The target is a DUF4287 domain-containing protein from an unclassified Sphingopyxis.

Target sequence: MMSFQAYLNNVEAKTGKSADELKAIAIDAGLADATGLAPGVKPGAVIDWLKRDFDLGHGHAMSIVAYIKGKRS

Starting antibody Fv, with each chain numbered sequentially: VH: QVQLKQSGAELVRPGASVKLSCKASGYTFNDYFHNWLKKRPGQGLEWIARILLFFDIIYYNENFKDKATLTAEKSSSNVYMQLSSLTSEDSAVYFCAREEFIEGVNRYKGLDVWGTGTTVTVSS VL: DIVMTQSQKFMSTSGGDRVSITCKTSQNVKNSLAWFQQKPGQSPKLLIYSASIRHTGVSDRFTGSGSGTEFIFTISYAQSEDLADYFCHQHNPTTQTFGAGTKLELK

The two are predicted to dock like this:
């Protein structure tokens, strides 16, 4: 399995957006807040949103969910 | 070599909690999903939850979100499931099972390695 | 939830015959479907994944076919060691469901 940073680098290459930018967009969409996923929002909903709107594969979508939840390494 | 070893049978009282364990060996623990499943006589298997430690992501079946809590201990390659507020409905055999994660392709390769099951009996 | 229906609860064999078990899904699951064998007192054994791909070490007597909403599991000639429960399993990233099973019995 590649590193967490490699997942984030690939996401930026694929979408043109950093993990911070995607988190900000997720907050604006009501899927997240500063501390993690918004109340009542499940990881699967955010993953589906990332796959649909940003054309990410499942592993890359999971990396952004992890980032939103506070993972950095 | 590759195996999942589950903790022994549990006899518990209604209203109590129980914590089941599943120890992985022979592979990179963090890189695989680990699932928990419930089997009662005369019924099909029910999926409870799965965890992937690489991303620290847990998926729960909605029907079990208030019943089951998954945790894991990376250093010992253990996955745990705690069942709370036990009733006779919770008497079952509980399995843990490994699921391969495949990056870039949304392919299901099944639950390829299973533990031997842990019988939980909730006495009335 | 995706409902998995195995309409045959029981099937009988005299030995040596071809046995086919059907699994229908309430929604399109593409090829994300697996078949398992379970004998009494044992854990399930993966036979087929991705609808038609045989798991390593599984006899070529076992085959899977279908896609979308209808899937068929076939034993080309049944043997006594094949007497077991067989069930289908669908998987997506957020949920999984199982068929109730088909028990293969000696006629």
């Amino acid at each position: 399995m590649m590193s967490f940073q490699a997942y984030l680098n690939n996401v930026e290459a694929k979408t043109g957006k950093s993990a911070d930018e995607l988190k900000a967009i997720a907050i604006d969409a009501g899927l997240a807040d500063a501390t993690g996923l918004a109340p009542g929002v499940k990881p699967g909903a955010v993953i589906d949103w990332l796959k649909r709107d940003f054309d990410l594969g499942h592993g890359h979508a999971m990396s952004i969910v992890a980032y939103i939840k506070g993972k950095r390494s | 070599q590759v195996q999942l070893k589950q903790s022994g049978a549990e006899l518990v009282r209604p209203g109590a909690s129980v914590k089941l364990s599943c120890k992985a060996s022979g592979y990179t623990f963090n890189d695989y999903f680990h699932n928990w499943l419930k089997k009662r006589p005369g019924q099909g298997l029910e999926w409870i939850a799965r965890i992937l430690l690489f991303f620290d992501i847990i998926y729960y079946n909605e029907n079990f979100k208030d019943k089951a809590t998954l945790t894991a201990e990376k250093s010992s390659s253990n996955v745990y499931m705690q069942l709370s507020s036990l009733t006779s409905e919770d008497s079952a055999v509980y399995f843990c099972a490994r699921e391969e994660f495949i990056e870039g392709v949304n392919r299901y390769k099944g639950l390829d390695v299973w533990g031997t099951g842990t019988t939980v009996t909730v006495s009335s | 939830d995706i409902v998995m229906t195995q309409s045959q609860k029981f099937m009988s064999t005299s030995g040596g015959d071809r046995v086919s078990i059907t699994c229908k899904t309430s929604q399109n699951v593409k090829n994300s479907l697996a078949w398992f064998q379970q004998k009494p007192g044992q854990s399930p054994k993966l036979l087929i994944y991705s609808a038609s791909i045989r798991h390593t070490g599984v006899s070529d007597r076992f085959t899977g076919s279908g896609s979308g909403t209808e899937f068929i599991f076939t034993i080309s000639y049944a043997q006594s060691e094949d007497l077991a429960d067989y069930f289908c399993h669908q998987h997506n990233p957020t949920t999984q469901t199982f068929g109730a099973g088909t028990k293969l019995e000696l006629k």

All structures and changes in binding described here are computed predictions, untested by experiment.

## Variant 1

Against the starting design, our first reference, the variant with heavy-chain F33I, N106D and K109L loses heavily on predicted affinity. Phe33 rests against target Met62, whereas the smaller Ile33 finds no steady partner. Heavy-chain Phe55 also loses target Phe4 and Ala66. Positions 106 and 109 make no lasting contact before or after, so suspicion falls on the missing ring, although simultaneous substitutions cannot prove it.

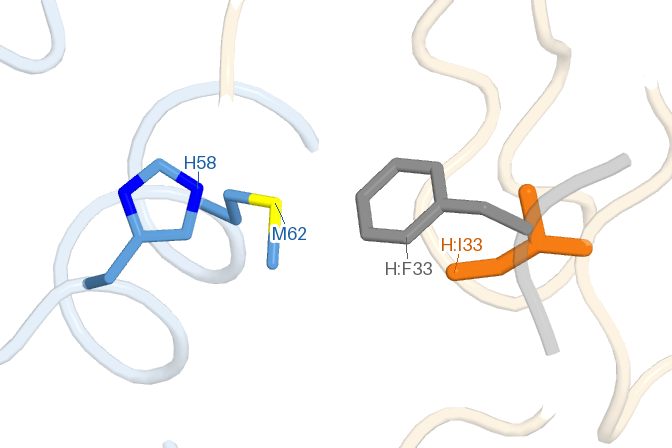
Heavy-chain F33I beside target His58 and Met62, with the old side chain gray, the new one orange and target residues blue. These views use one predicted model apiece and draw its polar contacts as dashes; only those that persist from model to model count as bonds in the text.

## Variant 2

The heavy-chain L52A and G104K variant shows improved predicted binding. Ala52 still reaches target Met62, while Lys104 only grazes target Met2. Some contacts disappear elsewhere, but heavy-chain Ile57 gains target Pro43 and Ala66. A smaller residue at 52 may let CDR-H2 settle closer. Both substitutions enter the new reference.

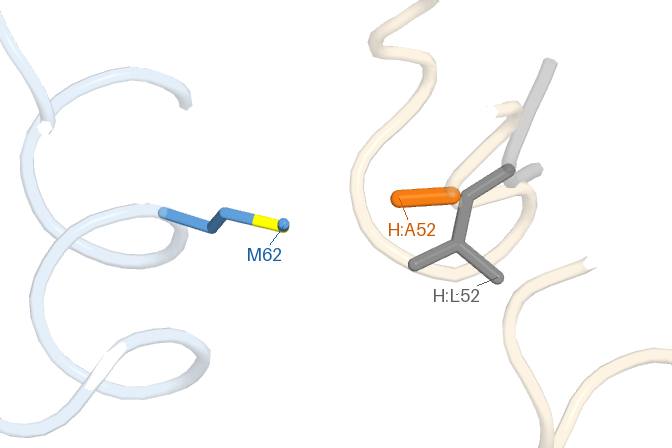
Heavy-chain L52A beside target Met62.

## Variant 3

Carrying heavy-chain F54V and D56G with light-chain P93G, the binder is severely impaired in predicted binding relative to the reference. It cannot be placed reliably on the target, so only the old contacts offer clues. Phe54 covers target Met1, Ser3, Phe4 and Tyr7, a surface valine is probably too small to span. The two glycines may also loosen their loops.

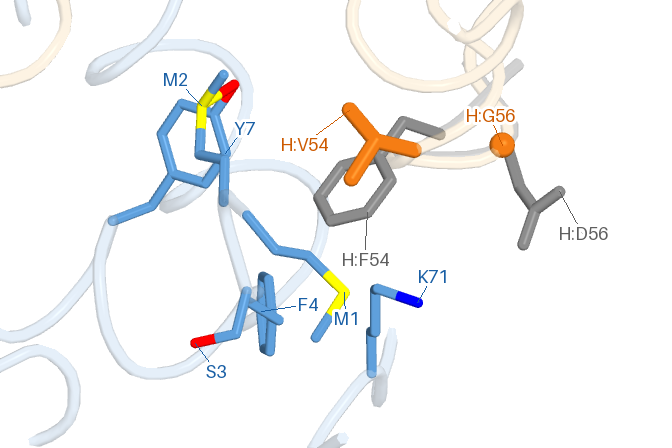
Heavy-chain F54V and D56G with target Met1, Phe4, Tyr7 and Lys71.

## Variant 4

With heavy-chain D31M and K104M, the modelled complex is likely looser than with the reference. Position 31 still lies against target Met1, and 104 still brushes target Met2, so the local contacts do not explain the decline. Farther away, heavy-chain Phe33 loses target His58 and heavy-chain Ile57 loses target Ala66.

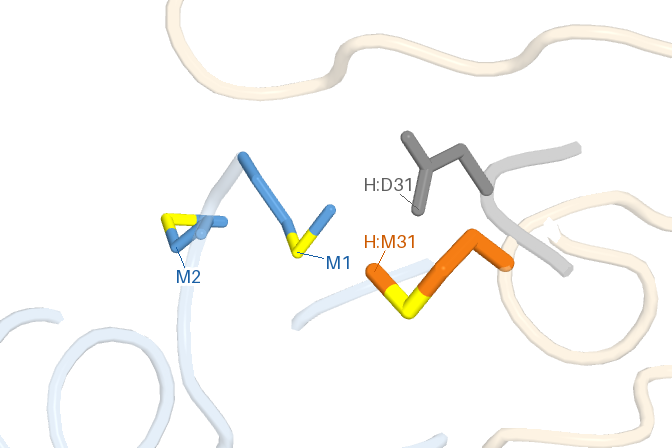
Heavy-chain D31M near target Met1 and Met2.

## Variant 5

The binder bearing heavy-chain F55W and Y59S with light-chain T94N is predicted to stick far worse than the reference. Trp55 adds hydrogen bonds to target Gly59 and Ser63 but gives up Phe4. Ser59 cannot reproduce the tyrosine's packing against target Pro43, Ile47 and Met62, and Asn94 drops a side-chain hydrogen bond to target Asp48. New hydrogen bonds do not necessarily repay such losses.

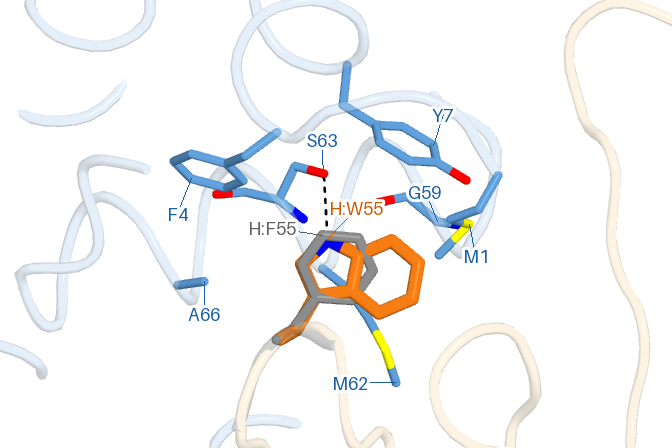
Heavy-chain F55W among target Phe4, Tyr7, Gly59, Met62 and Ser63.

## Variant 6

Against the reference, the variant with heavy-chain F33T and E103P and light-chain T94I loses on predicted affinity. Thr33 scarcely reaches target Met62. Pro103 lacks the carboxylate that accepts backbone hydrogen bonds from target His58 and Gly59, and Ile94 lacks the hydroxyl that bonds to target Asp48. Each change removes an interaction, so any could contribute.

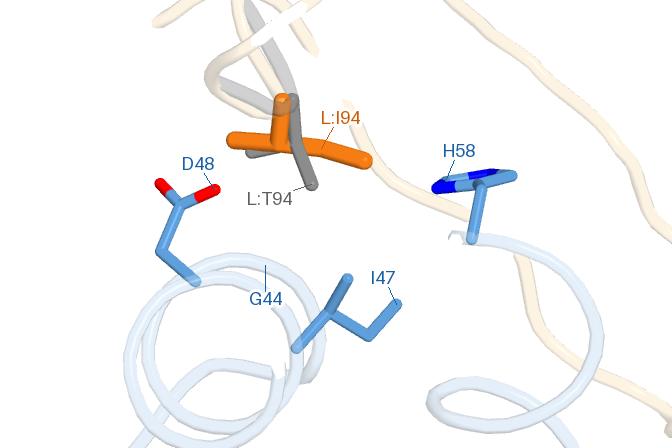
Light-chain T94I with target Gly44, Ile47, Asp48 and His58.

## Variant 7

The heavy-chain I58M and Y108I variant shows essentially unchanged predicted binding. Either residue at 58 merely skims target Pro43. Ile108 gives up the tyrosine's contact with target His58, which suggests that this contact is worth little. The reference stays as it is.

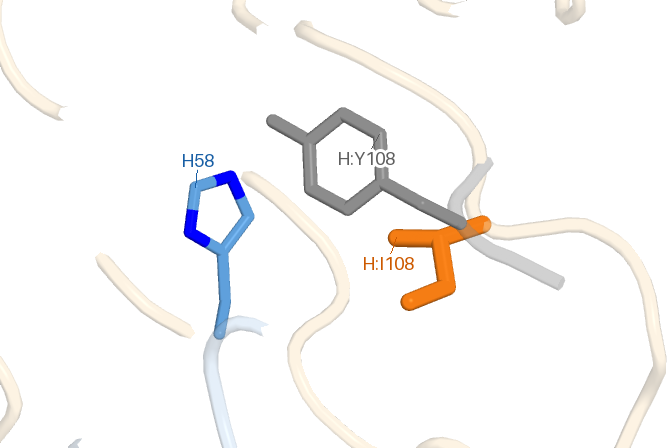
Heavy-chain Y108I near target His58.

## Variant 8

Carrying heavy-chain F55M and I57V, the binder is greatly impaired in predicted binding, and no dependable bound arrangement emerges. In the reference, Phe55 nestles among target Phe4, Tyr7, Gly59, Met62, Ser63 and Ala66, while Ile57 meets target Pro43, Met62, Val65 and Ala66. Both replacements remain hydrophobic, so this largely helical surface seems to require a particular shape as well.

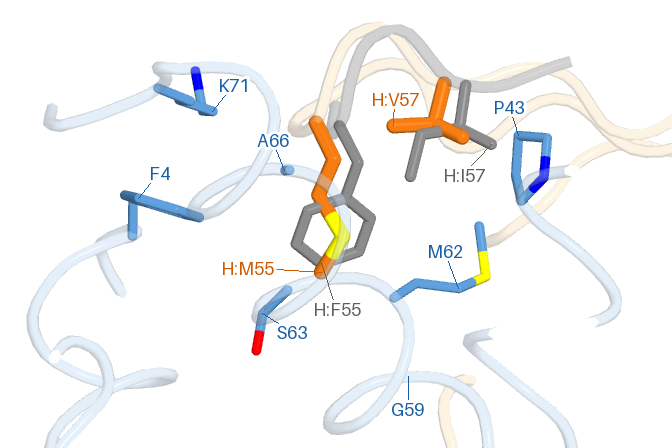
Heavy-chain F55M and I57V with target Phe4, Pro43, Met62 and Ala66.

## Variant 9

With heavy-chain Y59K and F101L, the modelled complex is likely much looser than with the reference. Lys59 meets only target Gly44, abandoning the nonpolar patch of Pro43, Ile47 and Met62. Leu101 hardly reaches target Tyr7, against which the phenylalanine rests. Broad rings probably cover these surfaces better than either replacement.

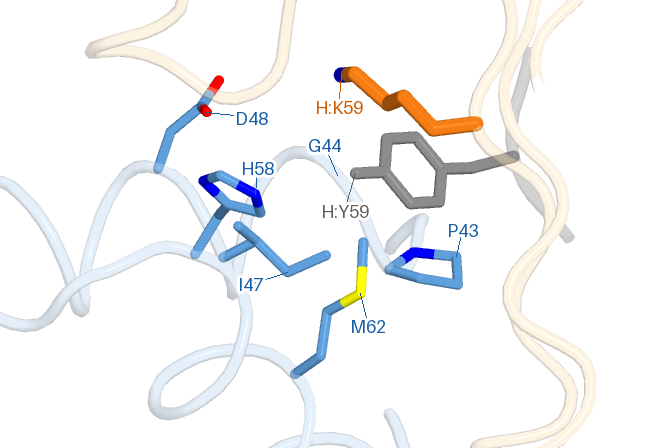
Heavy-chain Y59K with target Pro43, Gly44, Ile47 and Met62.

## Variant 10

The binder bearing heavy-chain N106D with light-chain S32D and T94S is predicted to stick better than the reference. Where Asn106 only brushes target Lys14, Asp106 hydrogen-bonds to the backbone of target Gly57 and His60 and to the His60 side chain. Ser94 keeps both bonds to target Asp48 and adds one to the Gly44 backbone. Asp32 has no steady contact.

All three substitutions pass into the reference. Notice that Asp106 finds no partner in variant 1, so its role seems to depend on the surrounding sequence.

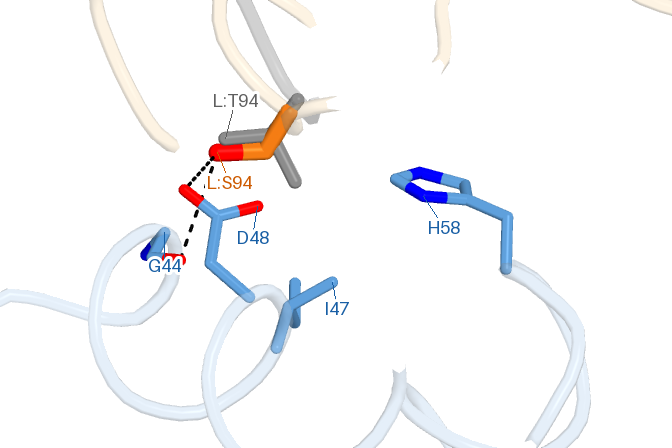
Light-chain T94S with target Gly44, Ile47, Asp48 and His58.

## Variant 11

Against this reference, the variant with heavy-chain I57W and light-chain S94N loses badly on predicted affinity. Trp57 trades target Ala66 for Lys69, and heavy-chain Phe55 parts from target Tyr7, perhaps displaced by the added bulk. Asn94 retains none of the serine's hydrogen bonds to target Gly44 and Asp48.

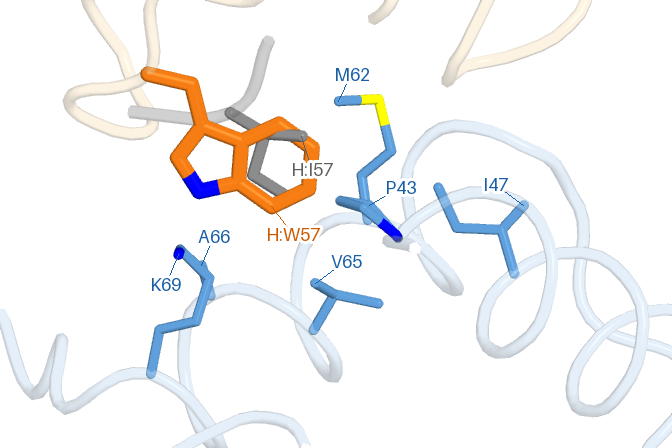
Heavy-chain I57W among target Pro43, Met62, Val65, Ala66 and Lys69.

## Variant 12

The heavy-chain F33W and F55E variant shows sharply reduced predicted binding. Trp33 extends its reach to target His58 and Gly59, but Glu55 loses target Phe4, Tyr7 and Ser63. Burying a charge in a mostly nonpolar pocket is costly, making F55E the likelier cause, though it is not tested alone.

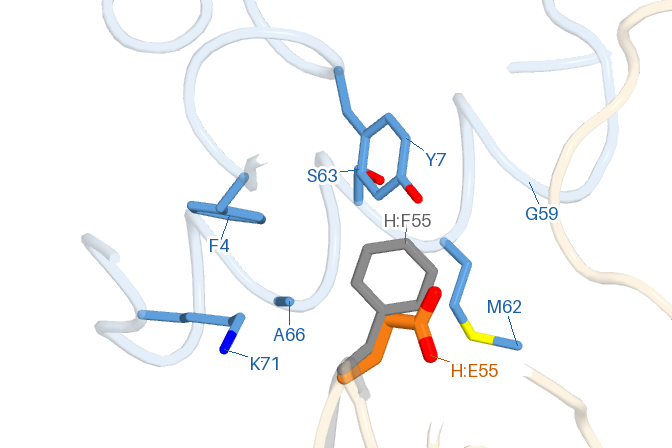
Heavy-chain F55E among target Phe4, Tyr7, Met62, Ser63 and Ala66.

## Variant 13

Carrying heavy-chain D106N and light-chain S94T, the binder is impaired in predicted binding relative to the reference. Asn106 touches target Gly57 without the aspartate's hydrogen bonds, and Thr94 here makes packing contacts only. This undoes variant 10 except for light-chain S32D, indicating that at least one of Asp106 and Ser94 contributes to that gain.

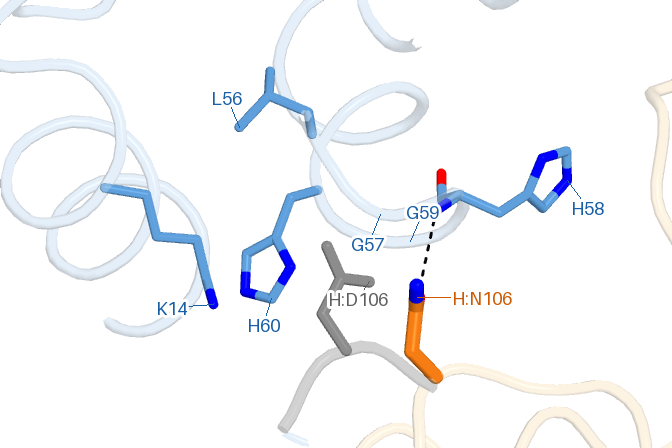
Heavy-chain D106N near target Lys14, Gly57 and His60.

## Variant 14

With heavy-chain F33I and F54D and light-chain N92D, the modelled complex is likely far looser than with the reference. Ile33 keeps target Met62 this time. Asp54 preserves the backbone hydrogen bond to target Lys71 but loses all the ring's packing. Asp92 gives up a backbone bond to target Lys51 and sits near target Asp48, where the negative charges probably repel.

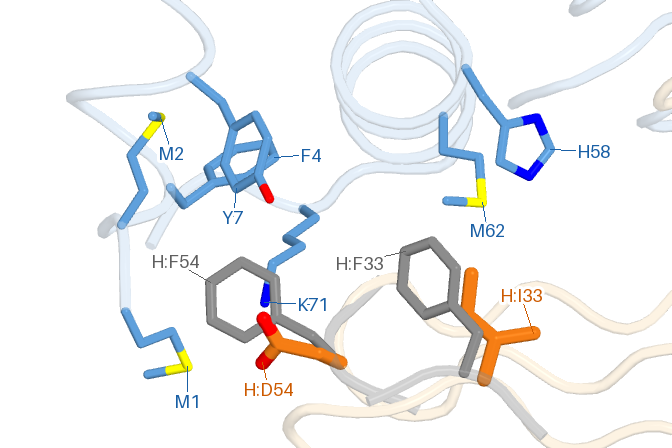
Heavy-chain F54D and F33I with target Phe4, Tyr7, Met62 and Lys71.

## Variant 15

The binder bearing heavy-chain R50I with light-chain H91Y and P93K is predicted to stick better than the reference. Ile50 keeps target Met62 but releases target His58, which now hydrogen-bonds to heavy-chain Glu99. Both light-chain positions keep their previous contacts. A compact nonpolar residue may suit the methionine better than arginine does, although the credit cannot be assigned. All three substitutions are carried forward.

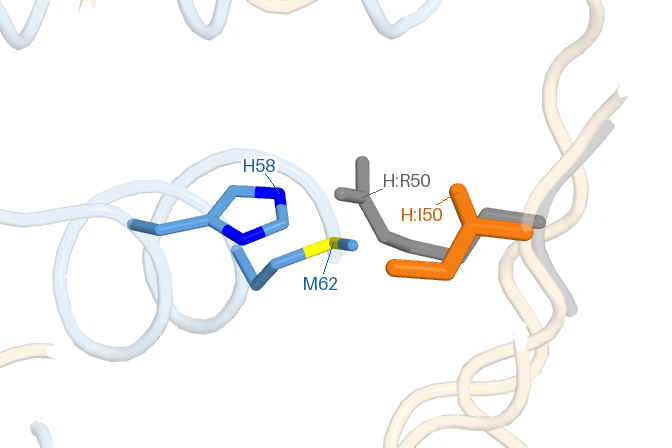
Heavy-chain R50I beside target His58 and Met62.

## Variant 16

Against the updated reference, the variant with heavy-chain F55M and Y59N and light-chain S94N loses heavily on predicted affinity. Met55 no longer reaches target Phe4, Ala66 or Lys71. Asn59 forfeits the tyrosine's packing and its hydrogen bond to target His58, while Asn94 lacks the serine's side-chain bonds. Poorer fit at several sites probably adds up.

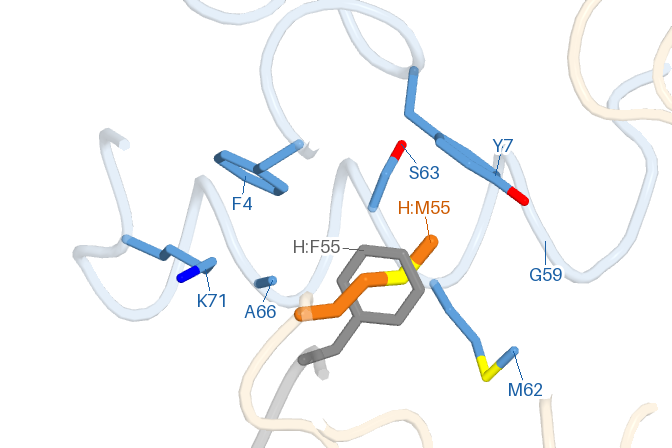
Heavy-chain F55M among target Phe4, Tyr7, Met62, Ala66 and Lys71.

## Variant 17

The heavy-chain D31I, F54Y and F55P variant shows greatly reduced predicted binding. Position 31 remains peripheral. Tyr54 only grazes target Met2 and Tyr7, and Pro55 loses target Tyr7, Met62 and Ala66. Proline restricts the backbone and may pull its neighbour out of place, so this says little about tyrosine alone.

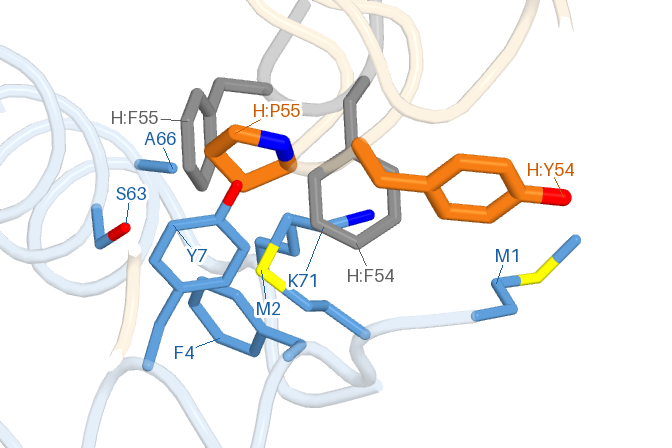
Heavy-chain F55P and F54Y with target Phe4, Tyr7, Ser63 and Lys71.

## What the target wants

The best design is variant 15, predicted to bind far better than the start. It carries heavy-chain R50I, L52A, G104K and N106D, and light-chain S32D, H91Y, P93K and T94S.

Final sequence: VH: QVQLKQSGAELVRPGASVKLSCKASGYTFNDYFHNWLKKRPGQGLEWIAIIALFFDIIYYNENFKDKATLTAEKSSSNVYMQLSSLTSEDSAVYFCAREEFIEKVDRYKGLDVWGTGTTVTVSS VL: DIVMTQSQKFMSTSGGDRVSITCKTSQNVKNDLAWFQQKPGQSPKLLIYSASIRHTGVSDRFTGSGSGTEFIFTISYAQSEDLADYFCHQYNKSTQTFGAGTKLELK

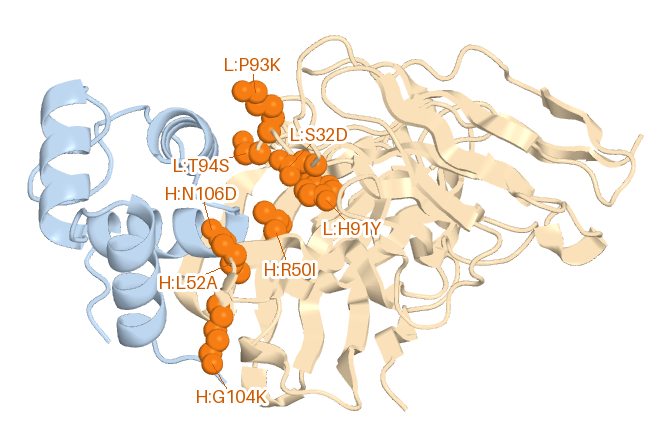
The final complex, with the target pale blue, the binder pale orange and side chains that differ from the start as orange spheres.

The predictions favor a closely fitted hydrophobic core built on CDR-H2. Heavy-chain Phe54 and Phe55 cover target Phe4 and Tyr7, while heavy-chain Ile57 and Tyr59 together span target Pro43, Ile47, Met62, Val65 and Ala66. Heavy-chain Phe33, Ile50 and Ala52 complete the enclosure of target Met62, with smaller nonpolar residues at 50 and 52 appearing in improved variants.

Around that core, they favor well-placed polar groups: a carboxylate at heavy-chain 106 for target Gly57 and His60, and a small hydroxyl at light-chain 94 for target Gly44 and Asp48. The final model also has salt bridges from heavy-chain Glu62 to target Lys42 and from light-chain Lys30 to target Asp55.

They disfavor replacing the rings at heavy-chain 33, 54, 55 and 59, resizing heavy-chain Ile57, putting asparagine at light-chain 94, or bringing negative charge close to target Asp48. Because every variant combines substitutions, these preferences are inferences, best supported where they recur, as at heavy-chain Phe55.